Designing a minibinder for the bacteriophage N4 receptor

The target is the outer membrane subunit of the bacteriophage N4 receptor from Enterobacterales.

Target sequence: MRILLAAANTAQAAGNGAARDRWLQQAEQRGLGNNALYRWLHAQRYIPGQPELALNDLTRSINIAPSANAYVARATIYRQRHNVPAAVSDLRAALELEPNNSNTQAALGYALWDSGDIAQSRKMLEQAHKGLPDDPALIRQLALREPASG

Starting binder: DEDESLAEEVIEILEKTATDEEAKEIVREIKKRFNKAKKNGKASSSFLLFLLLSLASSLAKIQKRLSS

Predicted complex (target, then binder):
């Protein structure tokens, strides 16, 4: 029943977009098109080149059933389009679903830095660093002096 | 059955198209587990779903490493 969506999800994880799309088409033909995982996988077809279509699919996925992956994907697009407040909102929602996800904590910390909320950014990046102690980007970011300190 | 045939197709396509050696090894291991379950009559739909989810999780980790 849900094996078609699992197949498409596995193809996505393997970087095989052609196989993903073939199994998504079969899933739609069998009436699985109104499913959050289907919408999330369908959105991948539009990343990175068609962000408006990806946003539509990701929003539909979240409306059917919220998931941390869908919130993180939508936040990534919002950041790329310089909509930092929407990105921060989605990353907070992702952390409500998966509070200890260190990669999501880091992403939120970077988004807060972009918004100028340096205090909360540092707090979140320090939290992410606990789960990613050897991550060189986090180490470098936490070592930087704050621009506003001068 | 249909679920079993699809899981087999997934494994074969990913085995055929994988280029990363770590990914190839993971697909081979999953293929061994699939074949064993099939031979023992234990390839239920829930097992096959679990197997594909496990494969996806492992491949996603490899994909993150390759893109970082």
């Amino acid at each position: 029943m849900r094996i078609l969506l699992a197949a498409a999800n596995t193809a996505q994880a393997a970087g095989n977009g052609a196989a993903r799309d073939r199994w998504l088409q079969q899933a739609e033909q069998r009436g699985l098109g109104n499913n959050a995982l289907y919408r999330w996988l369908h959105a991948q077809r539009y990343i990175p080149g068609q962000p408006e279509l990806a946003l539509n699919d990701l929003t539909r996925s979240i409306n059917i059933a919220p998931s941390a992956n869908a919130y993180v994907a939508r936040a990534t697009i919002y950041r790329q389009r310089h909509n930092v407040p929407a990105a921060v909102s989605d990353l907070r929602a992702a952390l409500e679903l998966e509070p200890n996800n260190s990669n999501t904590q880091a992403a939120l910390g970077y988004a807060l830095w972009d918004s100028g909320d340096i205090a909360q950014s540092r707090k979140m990046l320090e939290q992410a660093h606990k789960g990613l102690p050897d991550d060189p980007a986090l180490i470098r970011q936490l070592a930087l002096r704050e621009p506003a300190s001068g | 059955d249909e679920d079993e045939s699809l899981a087999e197709e997934v494994i074969e396509i990913l085995e055929k198209t994988a280029t990363d050696e770590e990914a190839k090894e993971i697909v081979r291991e999953i293929k061994k587990r699939f074949n064993k379950a099939k031979k023992n009559g234990k390839a239920s739909s829930s097992f096959l779903l679990f197997l594909l989810l496990s494969l996806a999780s492992s491949l996603a980790k490899i994909q993150k490493r390759l893109s970082s």

All structures and outcomes here come from computation, not measurement.

In the first round, L6I/Q63K probably makes no difference to binding. On the binder's first helix, Ile6 keeps leucine's contacts with target Ile3 and Leu4 but loses Trp23. Lys63, on the third helix, only grazes the target, as glutamine did. The starting design remains the current lead.

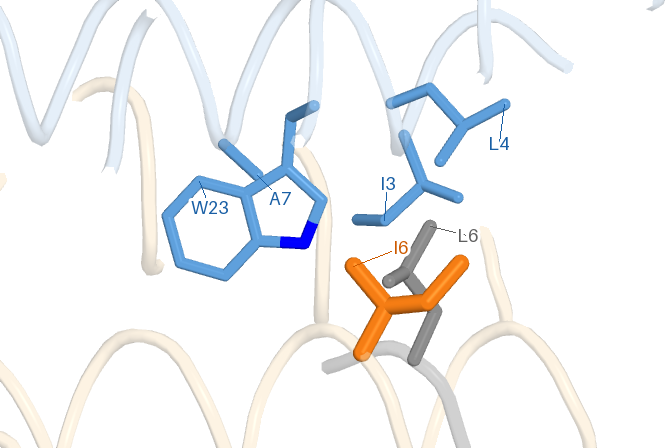
L6I beside target Ile3, Leu4, Ala7 and Trp23, with the old side chain gray, the new orange and target residues blue. These views use one predicted model apiece and draw its polar contacts as dashes; the text goes by what most predictions agree on, which may be fewer bonds.

With V10I/A56V, the binder is predicted to fall far behind the current lead. Val10 originally nestles against target Ala7, Thr10 and Trp23, and Ala56 against Thr10. Both replacements are larger and may crowd this patch, though no reliable complex emerges to show it.

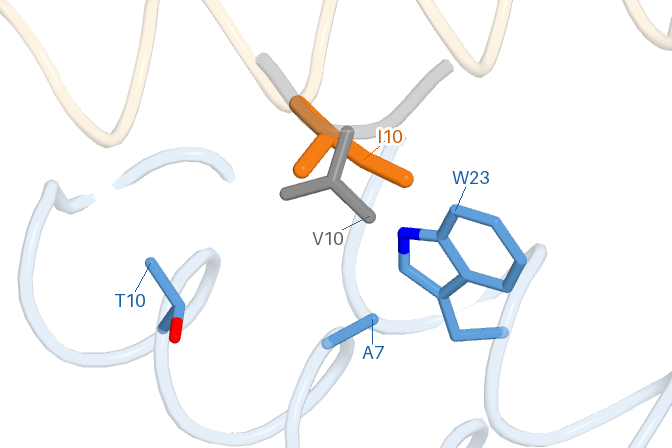
V10I with target Ala7, Thr10 and Trp23.

For V10L/Q63M, the forecast is that binding deteriorates sharply. The binder again finds no convincing placement. Leucine may overfill valine's space beside target Trp23, but methionine at the edge of the interface could also contribute.

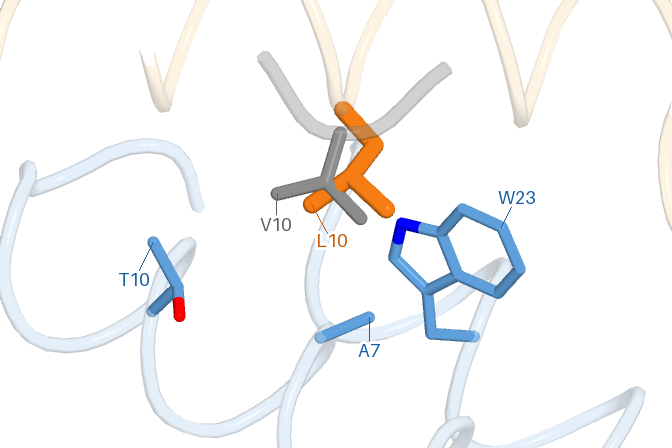
V10L with target Ala7, Thr10 and Trp23.

V10H/I13N likely disfavors complex formation strongly. His10 keeps valine's neighbors and hydrogen-bonds to target Trp23 and the Ala7 backbone, while Asn13 gives up isoleucine's packing on Trp23. The new bonds may not repay the cost of burying a bulky polar ring.

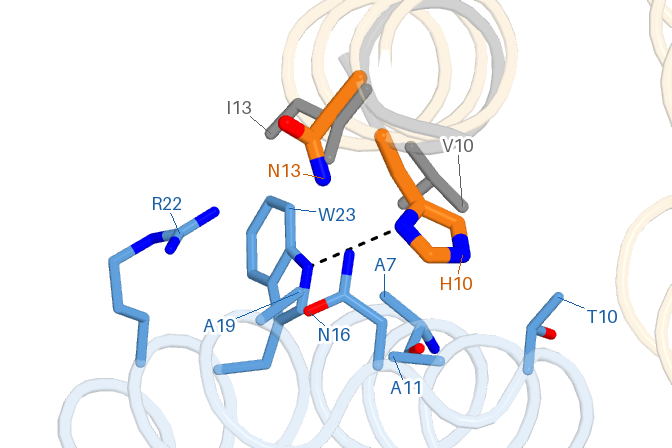
V10H/I13N among target Ala7, Thr10, Asn16, Arg22 and Trp23.

I13E/A60R rates as a predicted winner for binding. Glu13 retains isoleucine's contact with target Trp23 and adds packing on Ala19, a hydrogen bond to Asn16 and a salt bridge to Arg22. Where alanine hardly reached the target, Arg60 rests on Ala13 and hydrogen-bonds to Asn9. Both long side chains find polar partners, so either could explain the gain. This becomes the current lead.

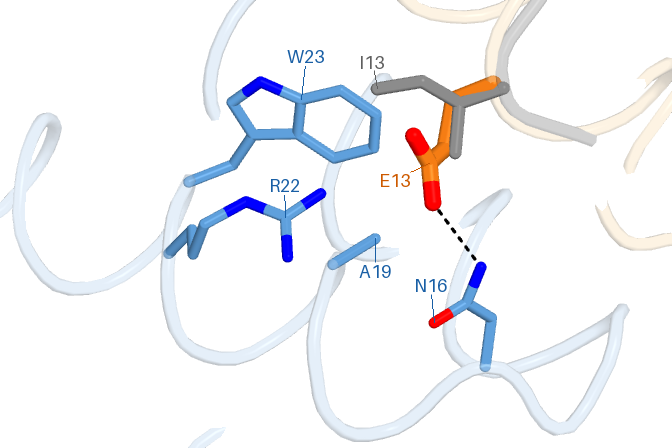
I13E with target Asn16, Ala19, Arg22 and Trp23.

E9K/L49V probably leaves binding unchanged. Lys9 loses glutamate's contact with target Trp23, while Val49 settles against Arg2 and Ile3, which leucine only brushed. Small gains and losses elsewhere may cancel, and neither mutation is kept.

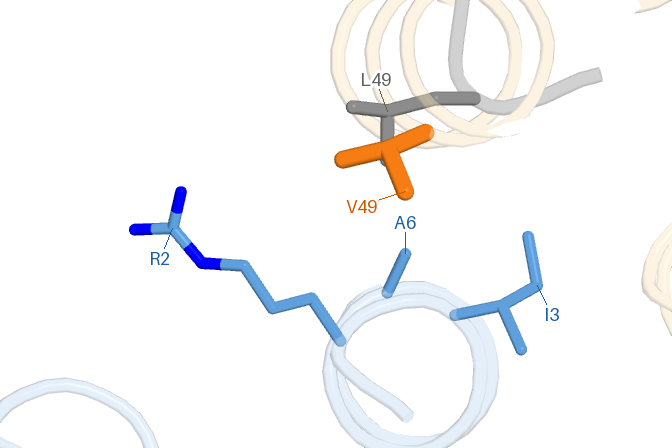
L49V with target Arg2, Ile3 and Ala6.

Carrying E9K/L55T, the binder is expected to underperform the current lead badly. No dependable complex is obtained. Since Lys9 was tolerated in the previous round, suspicion falls on the short, polar Thr55, replacing a leucine that covers target Thr10.

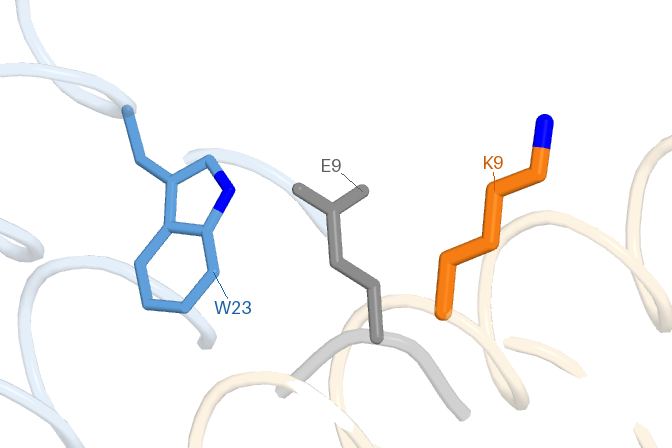
E9K near target Trp23, with the variant superimposed on the earlier design's pose.

The prediction for E9M/E13L is a steep decline in binding. Met9 makes no lasting contact, and Leu13 trades glutamate's entire network for target Leu4, suggesting that the binder has shifted. Binder Thr17 also loses its hydrogen bond to target Asn16.

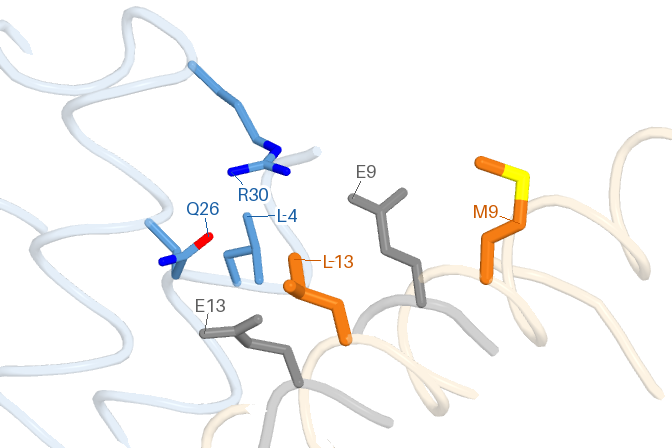
E9M/E13L with target Leu4, Gln26 and Arg30, the old binder superimposed on the new pose.

L6G/L59Y likely works heavily against complex formation. Glycine removes leucine's packing on target Ile3, Leu4 and Trp23 and may loosen the first helix, where Glu13 also sheds contacts. Tyr59 meets target Ala13 and Ala14 just as leucine did, making glycine the likelier cause.

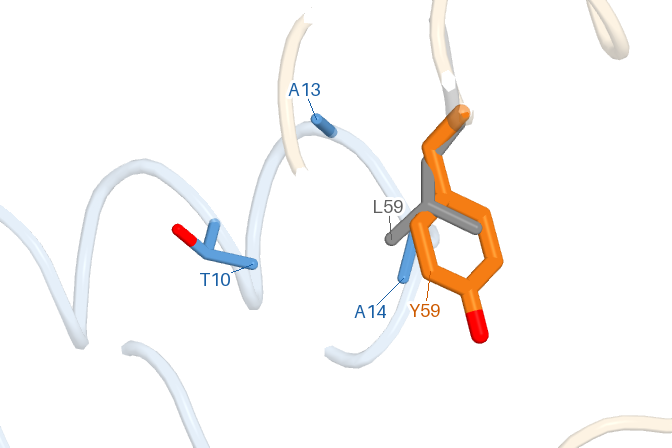
L59Y with target Thr10, Ala13 and Ala14.

A7V/R60Y comes out ahead in predicted binding. Val7 lightly touches target Ile3, where alanine had no stable contact, and binder Leu52 now reaches target Ile3 and Ala7. Tyr60 hydrogen-bonds to both the side chain and backbone of target Asn9, and extends arginine's packing on Ala13 to Asn9, Gln12 and Trp40. Broader coverage plausibly helps, and both mutations join the current lead.

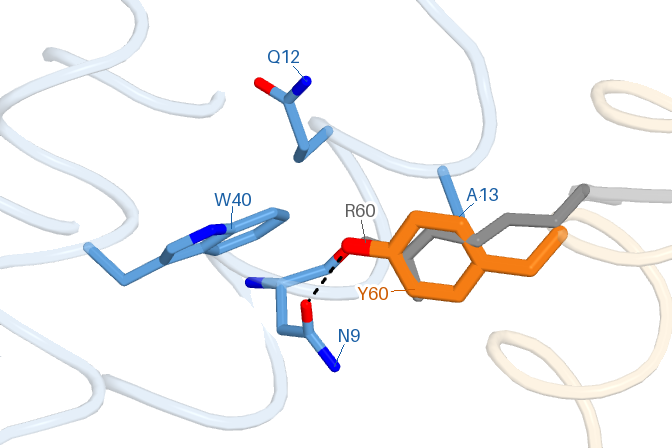
R60Y with target Asn9, Gln12, Ala13 and Trp40.

Applied to this lead, L6I/Q63K probably has no effect on binding. Ile6 holds target Ile3, Leu4 and Trp23, though not Ala7. Lys63 preserves the hydrogen bond that glutamine now makes to the target's Gln12 backbone. Similar chemistry seems sufficient, and the lead stands.

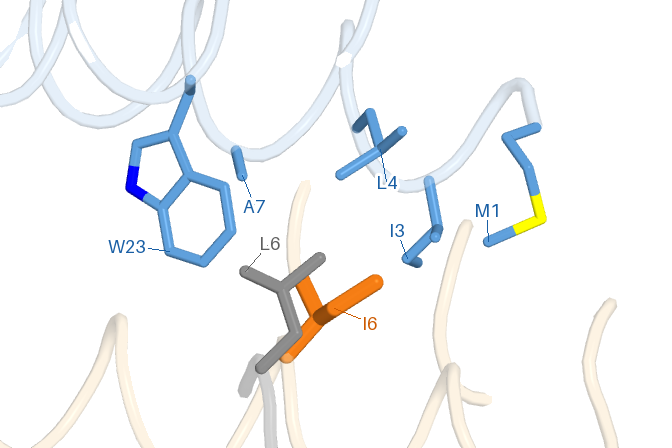
L6I with target Met1, Ile3, Leu4, Ala7 and Trp23.

With D3E/Y60R included, the binder is predicted to track the current lead closely. Glu3 adds target Met1 to aspartate's contact with Ile3, while Arg60 retreats to Asn9 and Ala13. Either Glu3 compensates, or tyrosine's extra contacts matter less than they appear to and Val7 contributed to the earlier gain. The lead keeps Asp3 and Tyr60.

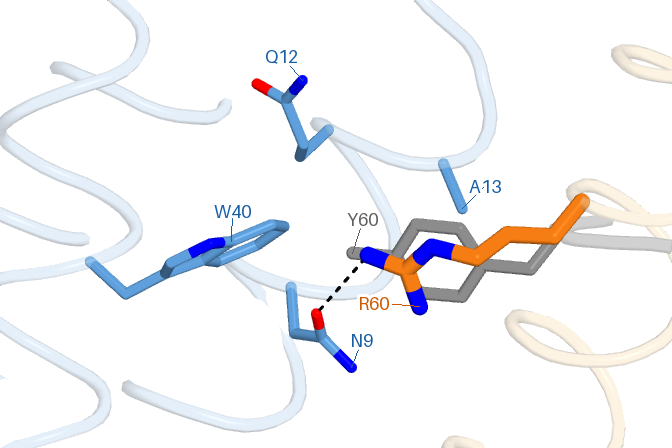
Y60R with target Asn9, Gln12, Ala13 and Trp40.

For E9Q/L52D, the modelled result is much weaker binding, without a credible complex. Leu52 lies against target Ile3, Ala6 and Ala7, and its backbone hydrogen-bonds to Thr10. Aspartate would bury a charge on that nonpolar surface, presumably a greater disturbance than glutamine at position 9.

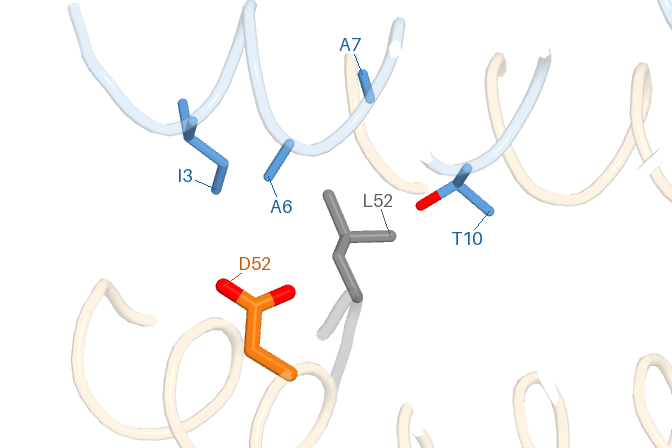
L52D near target Ile3, Ala6, Ala7 and Thr10, superimposed on the earlier design's pose.

L6A/E13Y likely sets complex formation far back. Ala6 only skims target Trp23, abandoning leucine's hydrophobic cluster. Tyr13 still bonds to target Asn16 but loses Ala19, Trp23 and the Arg22 salt bridge. Binder Glu9 picks up Arg22, apparently without making up the difference.

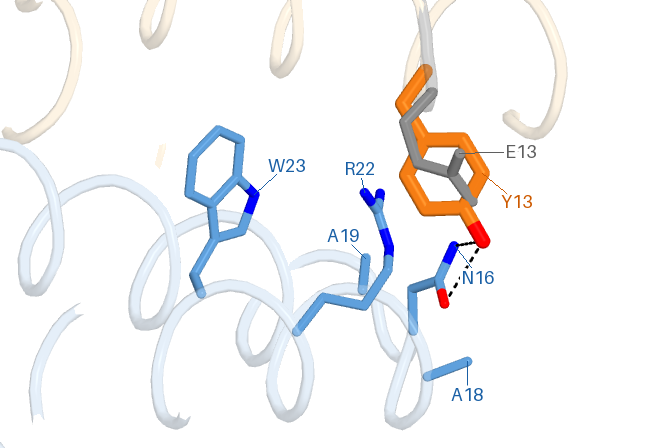
E13Y with target Asn16, Ala19, Arg22 and Trp23.

T17S/L52K ranks as a heavy loser in predicted binding, and its placement is uncertain. Serine could in principle keep threonine's hydrogen bond to target Asn16. Lysine, like aspartate, puts a charge where leucine meets Ile3, Ala6 and Ala7, suggesting that neither sign suits position 52.

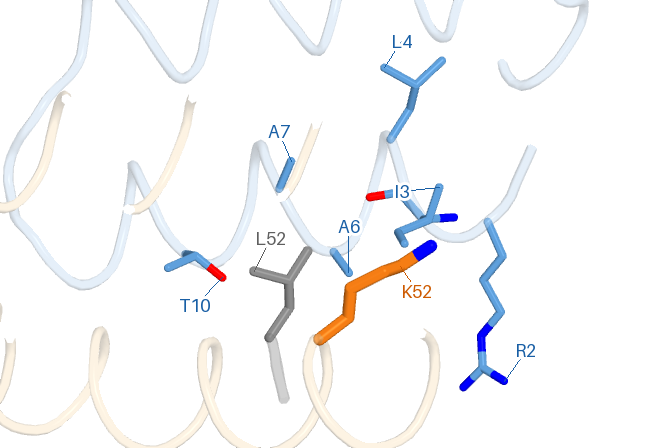
L52K near target Ile3, Ala6, Ala7 and Thr10, superimposed on the earlier design's pose.

L55W/Q63M probably impairs binding severely. Tryptophan may be too large for leucine's place against target Thr10, and methionine's side chain cannot replace glutamine's hydrogen bond to the Gln12 backbone. With no trustworthy complex, their effects cannot be separated.

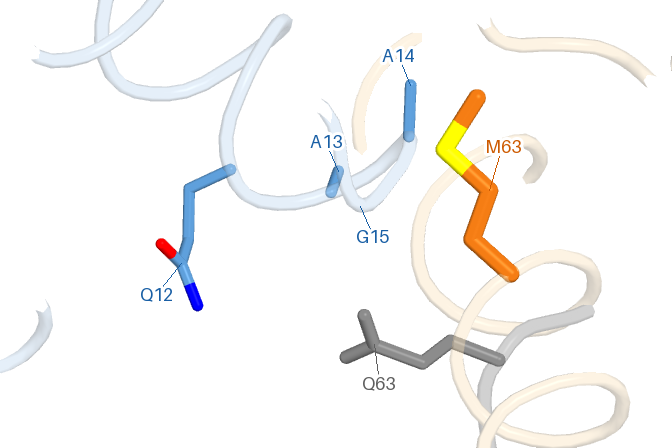
Q63M near target Gln12, Ala13, Ala14 and Gly15, superimposed on the earlier design's pose.

The best design therefore carries A7V/I13E/A60Y. Its interface is confidently modelled, and it is predicted to bind far better than the starting design.

Final binder: DEDESLVEEVIEELEKTATDEEAKEIVREIKKRFNKAKKNGKASSSFLLFLLLSLASSLYKIQKRLSS

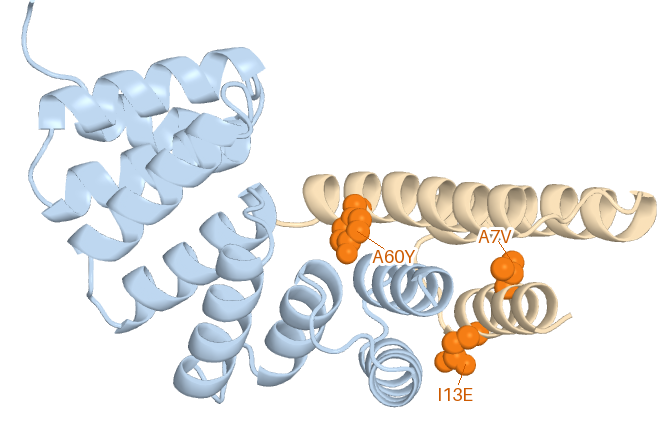
The final complex, with the target pale blue, the binder pale orange and side chains that differ from the start as orange spheres.

The predictions favor a closely fitted hydrophobic center with polar partners around it, although paired mutations make each position's role an inference. On the binder's first helix, leucine or isoleucine at 6 and valine at 10 cover the target patch formed by Ile3, Leu4, Ala7, Thr10 and Trp23. On the third, Leu52, Leu55, Ala56 and Leu59 follow the target helix from Ile3 to Ala14.

At the rim, the favored binder residues are Glu13 facing target Arg22 and Asn16, tyrosine or arginine at 60 reaching Asn9, and glutamine or lysine at 63 near the Gln12 backbone. The best design also has Val7 and retains two original links, from Glu2 to target Arg30 and from Thr17 to target Asn16. Binder positions 3, 9 and 49 appear more forgiving. The predictions argue against shrinking position 6, enlarging 10, charging 52, replacing Leu55 with something much smaller or larger, or putting methionine at 63.